The target is a bacterial coenzyme Q-binding protein COQ10 START domain-containing protein.

Target sequence: MARVELETVIHAPLETVYAIARDVEAFPEFMPDVKSVKILEKSADGSRTLTEWVAYASQLKLQVKWTEEDIWDDAHHTCRFRQVKGDYDQMEGLWEFLPHAEGTLFRSTLDYELRVPLLGAIVQKVVHHLVTQNLKGILEGVKAQAEAKARGS

Starting nanobody, numbered sequentially rather than by an antibody scheme: DVQLVESGGGLVQPGGSLRLSCAASGFTSSIIIMGWFRQAPGKEREFIGAIVPALGEIFYAVSVKGRFTISRDNSKNTLYLQMNSLRPEDTAVYYCAAIQRLFGARRGDFFYWGQGTLVTVSS

Predicted starting complex, target first:
Amino acid sequence: MARVELETVIHAPLETVYAIARDVEAFPEFMPDVKSVKILEKSADGSRTLTEWVAYASQLKLQVKWTEEDIWDDAHHTCRFRQVKGDYDQMEGLWEFLPHAEGTLFRSTLDYELRVPLLGAIVQKVVHHLVTQNLKGILEGVKAQAEAKARGS
Amino acid sequence: DVQLVESGGGLVQPGGSLRLSCAASGFTSSIIIMGWFRQAPGKEREFIGAIVPALGEIFYAVSVKGRFTISRDNSKNTLYLQMNSLRPEDTAVYYCAAIQRLFGARRGDFFYWGQGTLVTVSS
Repeated sequence: MARVELETVIHAPLETVYAIARDVEAFPEFMPDVKSVKILEKSADGSRTLTEWVAYASQLKLQVKWTEEDIWDDAHHTCRFRQVKGDYDQMEGLWEFLPHAEGTLFRSTLDYELRVPLLGAIVQKVVHHLVTQNLKGILEGVKAQAEAKARGS
Repeated sequence: DVQLVESGGGLVQPGGSLRLSCAASGFTSSIIIMGWFRQAPGKEREFIGAIVPALGEIFYAVSVKGRFTISRDNSKNTLYLQMNSLRPEDTAVYYCAAIQRLFGARRGDFFYWGQGTLVTVSS
């Protein structure tokens, strides 16, 4: 398994940041590399969602599609997620939203596996770049949106 | 039709040099990875090195790092392998390969292969 860990400090209240990140179906409106996000299933209390994602790897001119199970803990402001179907062999991760002196710390950990015969190590490096750029785009998109909302409110 | 055609193989003395070429044609979409492999008689196909054109990164197997150099001519859609300080154990059929996709139901079907060019290193 390979791992990507990214974090950013967002100059906005934690509840504002969390609400923006939780509204994943809106991501295509402000994240250019997220083509679509659709909630396919939602539990009665909304803590579990099944979501379908389509993202671009624009540098590679590729689309990546997967379906993941999301487990939201609104009390602790976290989301644990894992792929149930899609382009990875395995994928799972954690979003954390933590108090910070300057606002909110958005922390993301993602673990994944993709195996290709004969070119495994190189494919791993290409996929690692793609995953890192996509995750970075999500963190920066949430940051920009939350900071803009905090200023305009 | 997609084709990869290798050339430049031949007989060379130990310590010598050769430059292999791989001409790619018929690709209707971007090539994600282009690379070189080799297969000696009675052995499995061995990774040599590859380039990721979109990232400009080049990767080498440990066995050839420092002796072999990969480069690409985008205007001619041609991949090169410069082989220096050749050794008898470098004797093999050298294959060019290309990948246009990383995802899908059958990952083994992502590879396009050339026919190979023979390199013989002997005194």

All structures and binding changes described here are computed, not measured.

Together, S30N, I32Y and R107K are predicted to make the nanobody bind the target worse. In the starting design, the initial baseline, binder Arg107 in CDR3 forms a salt bridge with target Asp89, hydrogen-bonds to the backbone of target Asp87 and rests against target Leu114. Lysine keeps the charge but may not span both polar partners. The variant cannot be placed reliably, however, and the CDR1 substitutions could also be responsible.

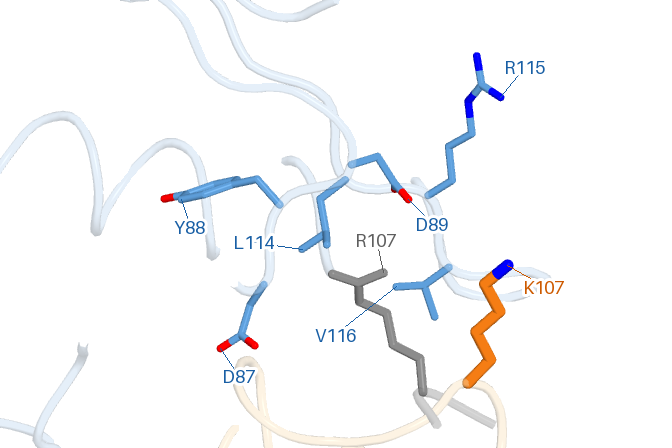
R107K is shown near target Asp87, Asp89 and Leu114, with the old side chain gray, the new one orange and target residues blue. Dashes in these pictures mark polar contacts in a single prediction; the text goes by what most predictions agree on, which may be fewer bonds.

The computed change in binding for S30Q, A54Q and R107F is a decrease. Phenylalanine cannot supply the salt bridge to target Asp89, and glutamine adds polar bulk where binder Ala54 in CDR2 meets target Leu60. Either could be costly, but no dependable structure shows the new contacts. The baseline stands.

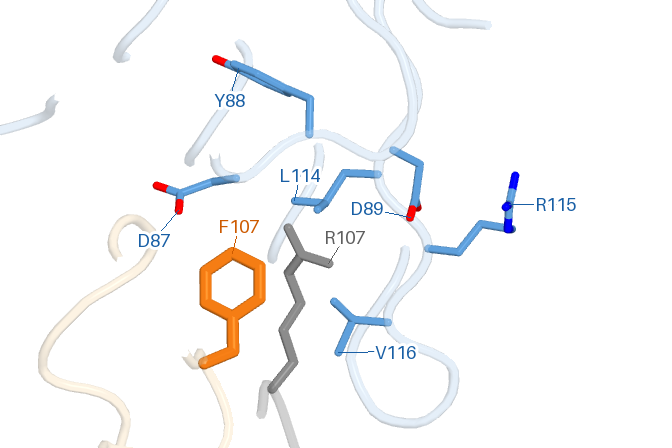
R107F is shown beside target Asp87, Asp89 and Leu114.

For the variant I32W, Q100W and F103R, predicted affinity is lower than the baseline's. Binder Phe103 in CDR3 ordinarily lies against target Val64, Asp87 and Leu114, a partly nonpolar patch that may suit a ring better than a charge. Both tryptophans also add bulk near target Leu62. These remain inferences because the variant's placement is uncertain, and nothing is kept.

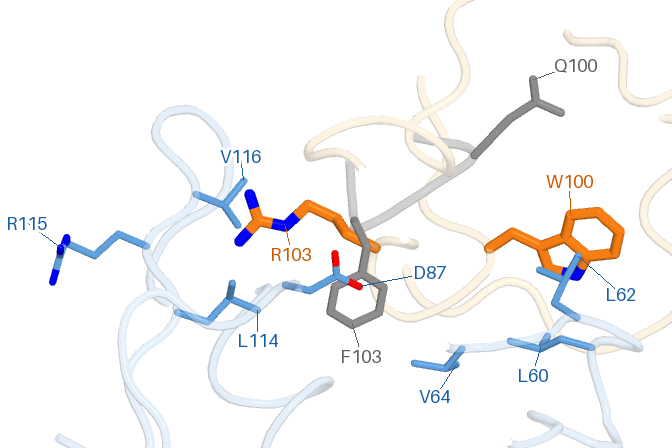
F103R and Q100W are shown with target Leu62, Val64, Asp87 and Leu114.

F59R, I99D and F103R are expected to weaken binding. Each puts a charge in place of a hydrophobic contact. Binder Phe59 in CDR2 lies on target Ile122 and Lys125, where arginine might be repelled by the lysine, while binder Ile99 in CDR3 touches target Leu119, a poor partner for aspartate. No clear binding mode emerges, and the baseline is unchanged.

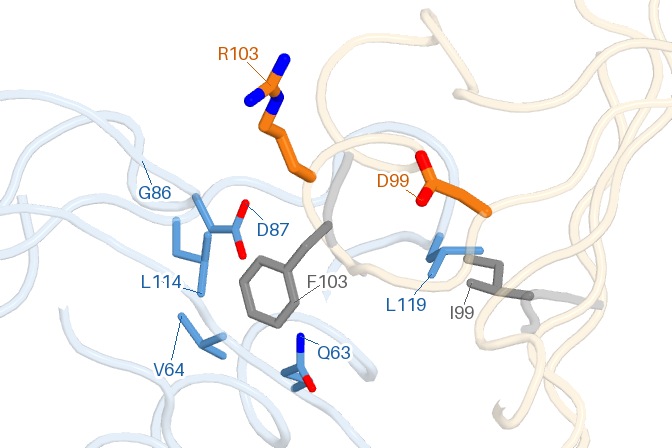
F103R and I99D are shown with target Val64, Asp87, Leu114 and Leu119.

With S30W, I33M and R107Q, modelled binding decreases. Binder Ile33 in CDR1 contacts Ile122 on a target helix, and the longer, more flexible methionine may fit there less neatly. Glutamine also removes the charge that pairs with target Asp89. The complex is too uncertain to distinguish these explanations, and the variant is dropped.

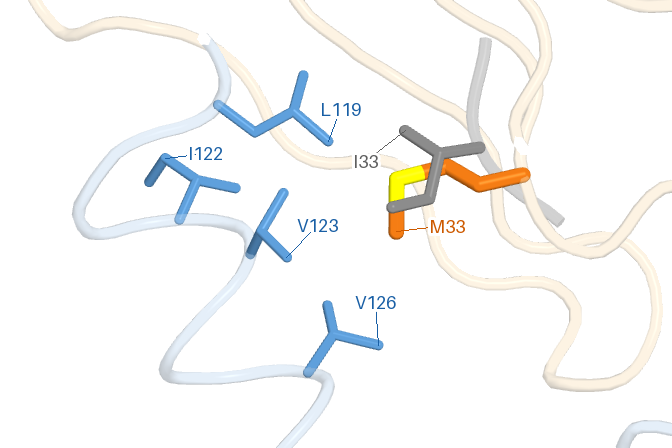
I33M is shown near target Leu119, Ile122, Val123 and Val126.

The variant S30V, I33N and F59L has lower predicted affinity than the baseline and is also dropped. Binder Ser30 only grazes target Lys61, whereas binder Ile33 and Phe59 both cover target Ile122. Making one polar and the other smaller plausibly loosens the hold on that helix, although the new geometry is unresolved.

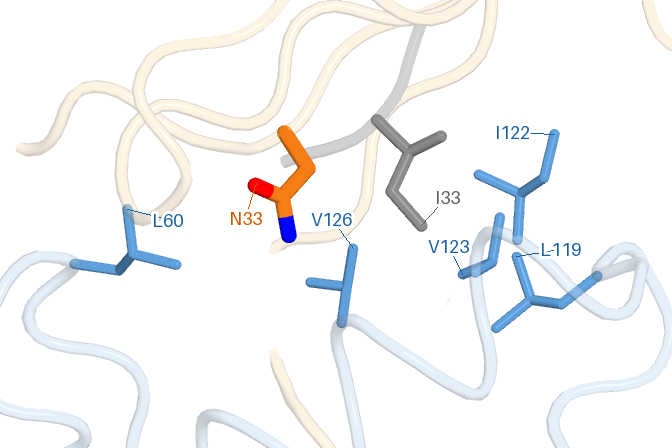
I33N is shown near target Ile122, Val123 and Val126.

I58L, G108E and F111Y are predicted to leave binding about the same. Binder positions 58 and 108 make no lasting target contact before or after. In CDR3, Tyr111 retains the phenylalanine's contacts with target Val116, Leu118 and Leu119, adds target Pro117, and hydrogen-bonds to the backbone of Pro117 and Leu119. Binder Arg107 also reaches that proline. The contacts do not explain the absence of a gain, and the starting design remains the baseline.

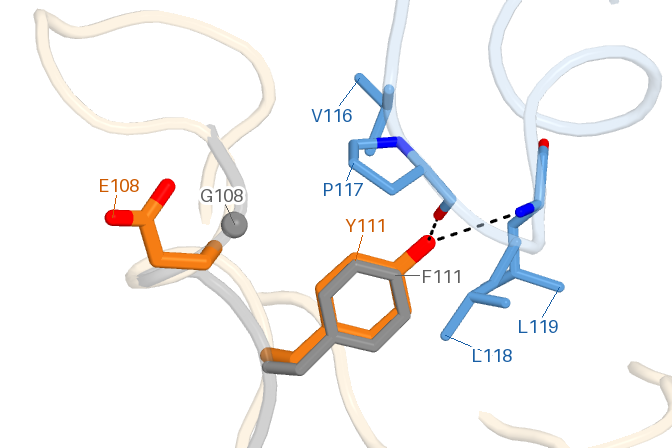
F111Y and G108E are shown with target Val116, Pro117, Leu118 and Leu119.

The computed effect of L102D, F103Y and R107T is a decrease in binding. Binder Leu102 sits among target Leu62, Val123 and Val126, where burying a carboxylate should be unfavorable. Threonine forfeits the salt bridge to target Asp89 as well, so this variant, which lacks a reliable structure, says little about tyrosine at binder position 103. None of the three is retained.

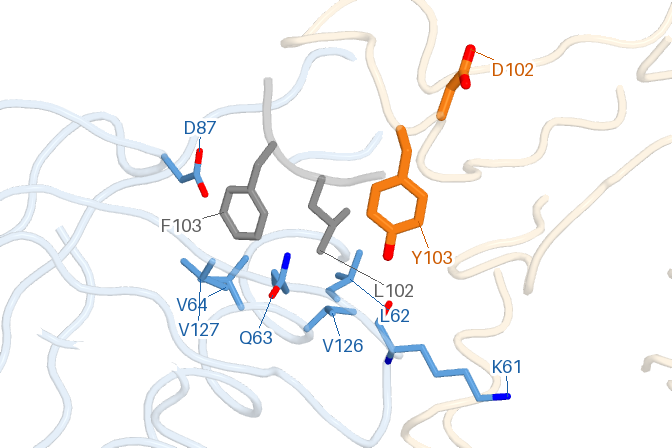
F103Y and L102D are overlaid on the baseline pose near target Leu62, Val64, Asp87 and Val126.

For V52I, L55F and F111Y, predicted affinity is higher than the baseline's. In CDR2, binder Ile52 keeps the contact with target Val126 and extends to Ile122, while binder Phe55 keeps target His129 and adds Val126. Binder Tyr111 again hydrogen-bonds to the target backbone. Since those bonds brought no net gain earlier, fuller hydrophobic coverage of the helix is the likelier explanation, though no substitution is isolated. All three enter the baseline.

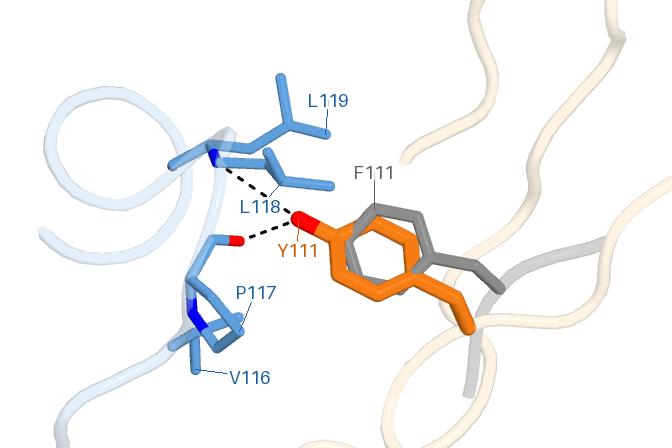
F111Y is shown against target Val116, Pro117, Leu118 and Leu119.

F55L, F59I and F103N are predicted to make this new baseline bind far worse. They remove aromatic rings from target Val126 and His129, from target Ile122 and Lys125, and from target Val64, Asp87 and Tyr88, respectively. Losing packing on the helix and the strand-and-loop patch at once may be why no convincing complex forms. The variant is discarded.

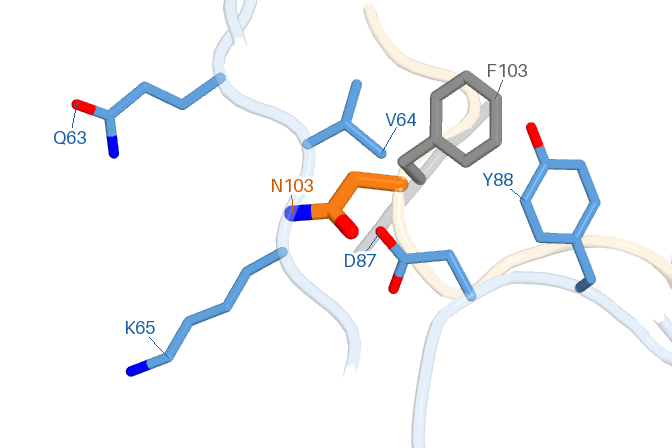
F103N is overlaid on the baseline pose near target Val64, Asp87 and Tyr88.

The modelled change in binding for I58L, A105V and R106P is an increase. None of these binder positions touches the target consistently in either design, although binder Phe55 gains a contact with target Leu60. Proline and branched valine may stiffen CDR3 between Phe103 and Arg107, but the contacts alone do not establish a cause. All three substitutions are carried forward.

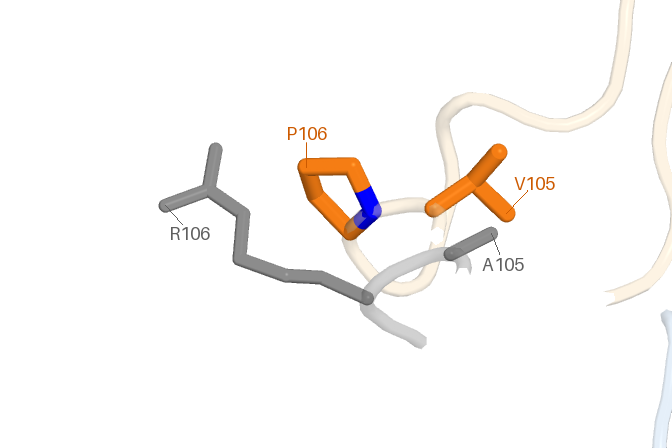
A105V and R106P are shown on the binder, with no target residue near enough to be drawn.

The variant G56E, R101Q and F110L has higher predicted affinity than the baseline and replaces it. Binder positions 56 and 101 have no stable target contacts before or after. In CDR3, Leu110 keeps target Val116 but loses Pro117, and binder Arg107 gains a hydrogen bond to the backbone of target Arg115. The smaller side chain might let CDR3 settle differently, though the binder's more negative charge could also contribute.

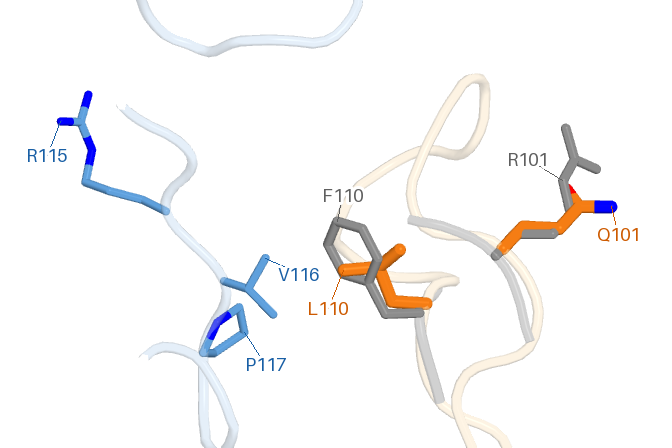
F110L and R101Q are shown with target Arg115, Val116 and Pro117.

F55L, F103D and Y111L are expected to make binding much weaker, and the baseline stays. Binder Phe55 now spans target Gln59, Leu60, Val126 and His129, a surface leucine probably covers less fully. Aspartate at binder position 103 would put a negative charge beside target Asp87. Leucine at binder position 111 lacks the tyrosine hydroxyl, but its share of the loss is unknown, as is the variant's orientation on the target.

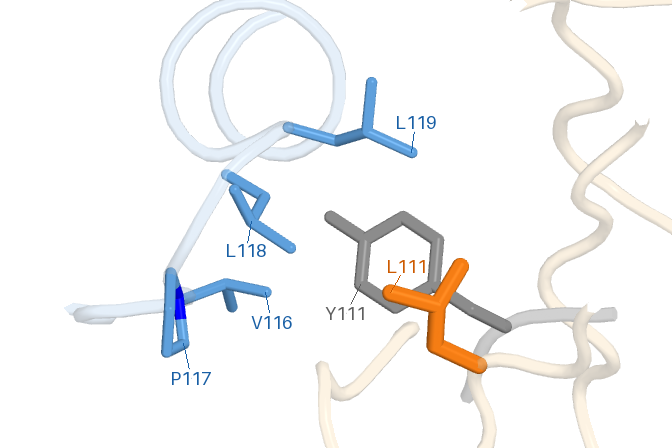
Y111L is shown beside target Val116, Pro117, Leu118 and Leu119.

For I33L, I99W and R107Y, the computed change in binding is a large decrease. Tyrosine cannot reproduce binder Arg107's combination of a salt bridge to target Asp89 and hydrogen bonds to the backbone of target Asp87 and Arg115. Leucine alters the shape facing target Ile122, Val123 and Val126, and tryptophan may crowd the spot where binder Ile99 just brushes target Leu119 and Val123. No trustworthy pose results, and the variant is set aside.

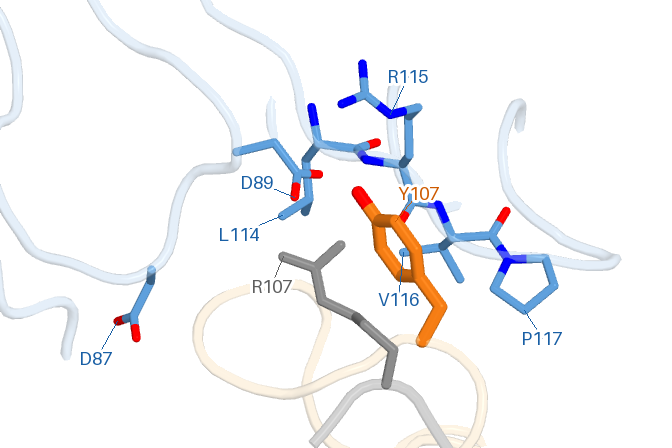
R107Y is overlaid on the baseline pose near target Asp87, Asp89, Leu114 and Arg115.

With F59L, I99P and Y111D, predicted affinity is far below the baseline's. Aspartate would face the nonpolar target loop from Val116 to Leu119, proline may distort the base of CDR3, and leucine removes the ring lying on target Ile122 and Lys125. The modelled complex is too uncertain to confirm any of these, and the baseline is retained.

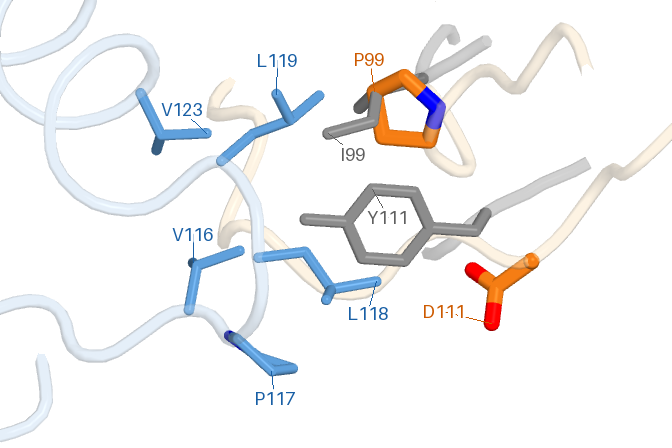
Y111D and I99P are overlaid on the baseline pose near target Val116, Leu118, Leu119 and Val123.

I32V, I33V and Y111A are predicted to make the nanobody bind better. Binder Val32 keeps target Leu62 and Val126, and binder Val33 keeps target Ile122 and Val126 while losing Val123. Binder Ala111 touches only target Leu119, without the tyrosine's hydrogen bonds. Meanwhile, binder framework residues Phe37, Arg45 and Phe47 gain target Ile122, Leu118 and Ala121, respectively, as binder Phe47, Ile52 and Phe55 release target Leu119, Ile122 and Val126. The smaller side chains may together let the target helix and loop settle toward the framework. This variant becomes the baseline.

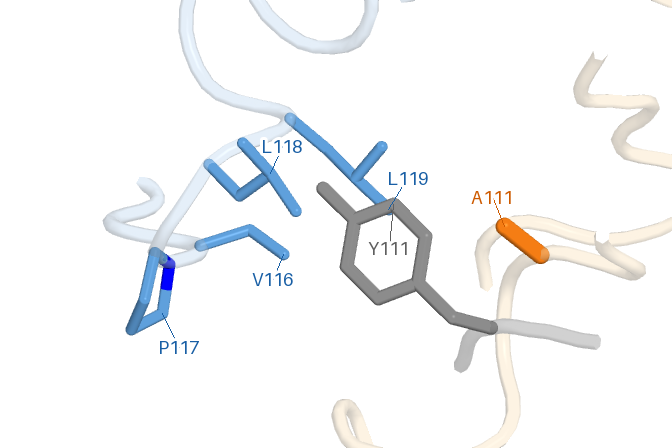
Y111A is shown beside target Val116, Pro117, Leu118 and Leu119.

The modelled effect of V33Y, F55W and L102N is a large decrease in binding. Tyrosine may be too bulky where binder Val33 meets target Ile122 and Val126, and tryptophan may overfill the site between target Gln59, Leu60 and His129. Asparagine puts a polar group against target Val126. The variant has no well-defined placement and is not adopted.

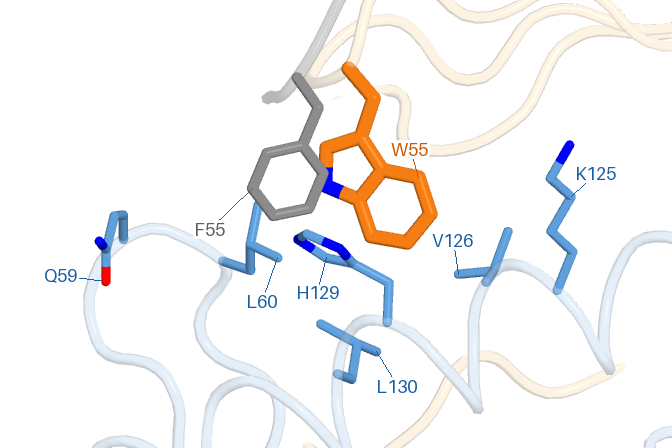
F55W is shown among target Gln59, Leu60, Val126 and His129.

The best design overall carries I32V, I33V, V52I, L55F, G56E, I58L, R101Q, A105V, R106P, F110L and F111A, the last by way of tyrosine. It is predicted to bind far better than the starting nanobody, and its interface is modelled with confidence.

Final sequence: DVQLVESGGGLVQPGGSLRLSCAASGFTSSIVVMGWFRQAPGKEREFIGAIIPAFEELFYAVSVKGRFTISRDNSKNTLYLQMNSLRPEDTAVYYCAAIQQLFGVPRGDLAYWGQGTLVTVSS

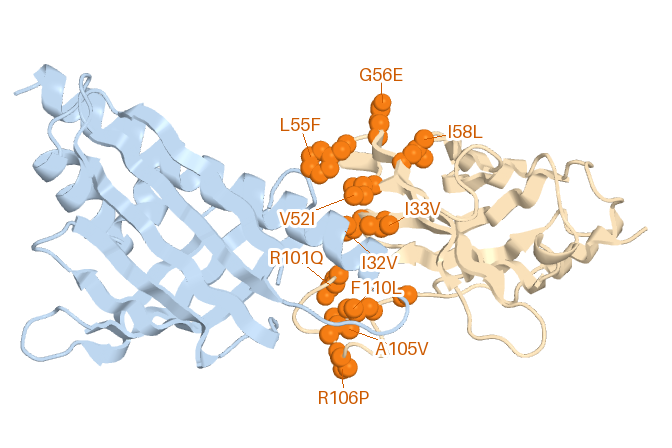
The whole final complex is shown with the target pale blue, the binder pale orange and side chains that differ from the start as orange spheres.

Against this target, the predictions favor a close-fitting hydrophobic surface with a few specific polar contacts, although grouped substitutions make each positional preference an inference. They favor arginine at binder position 107, engaging target Asp89 and nearby backbone, and phenylalanine at binder positions 103, against target Val64 and Asp87, and 59, against target Ile122 and Lys125. Every variant replacing one of these has weaker predicted binding. Binder Ile52, Phe55 and Leu102 extend the packing around target Val126 and His129, while the unchanged binder Glu57 pairs with target Lys125 and His129.

Elsewhere, the predictions favor compact nonpolar side chains: valine at binder positions 32 and 33, leucine at 110 and, alongside those valines, alanine at 111. Binder Phe37, Phe47 and Trp113 supply framework aromatics along the target stretch from Leu118 to Ile122. Changes to avoid in the binder, on the same predictions, are large rings at 32 and 33, charged or polar residues at 102 and 103, aspartate at 111, and charge, bulk or proline in place of Ile99. Overall fit appears to matter more than added hydrogen bonds at binder position 111.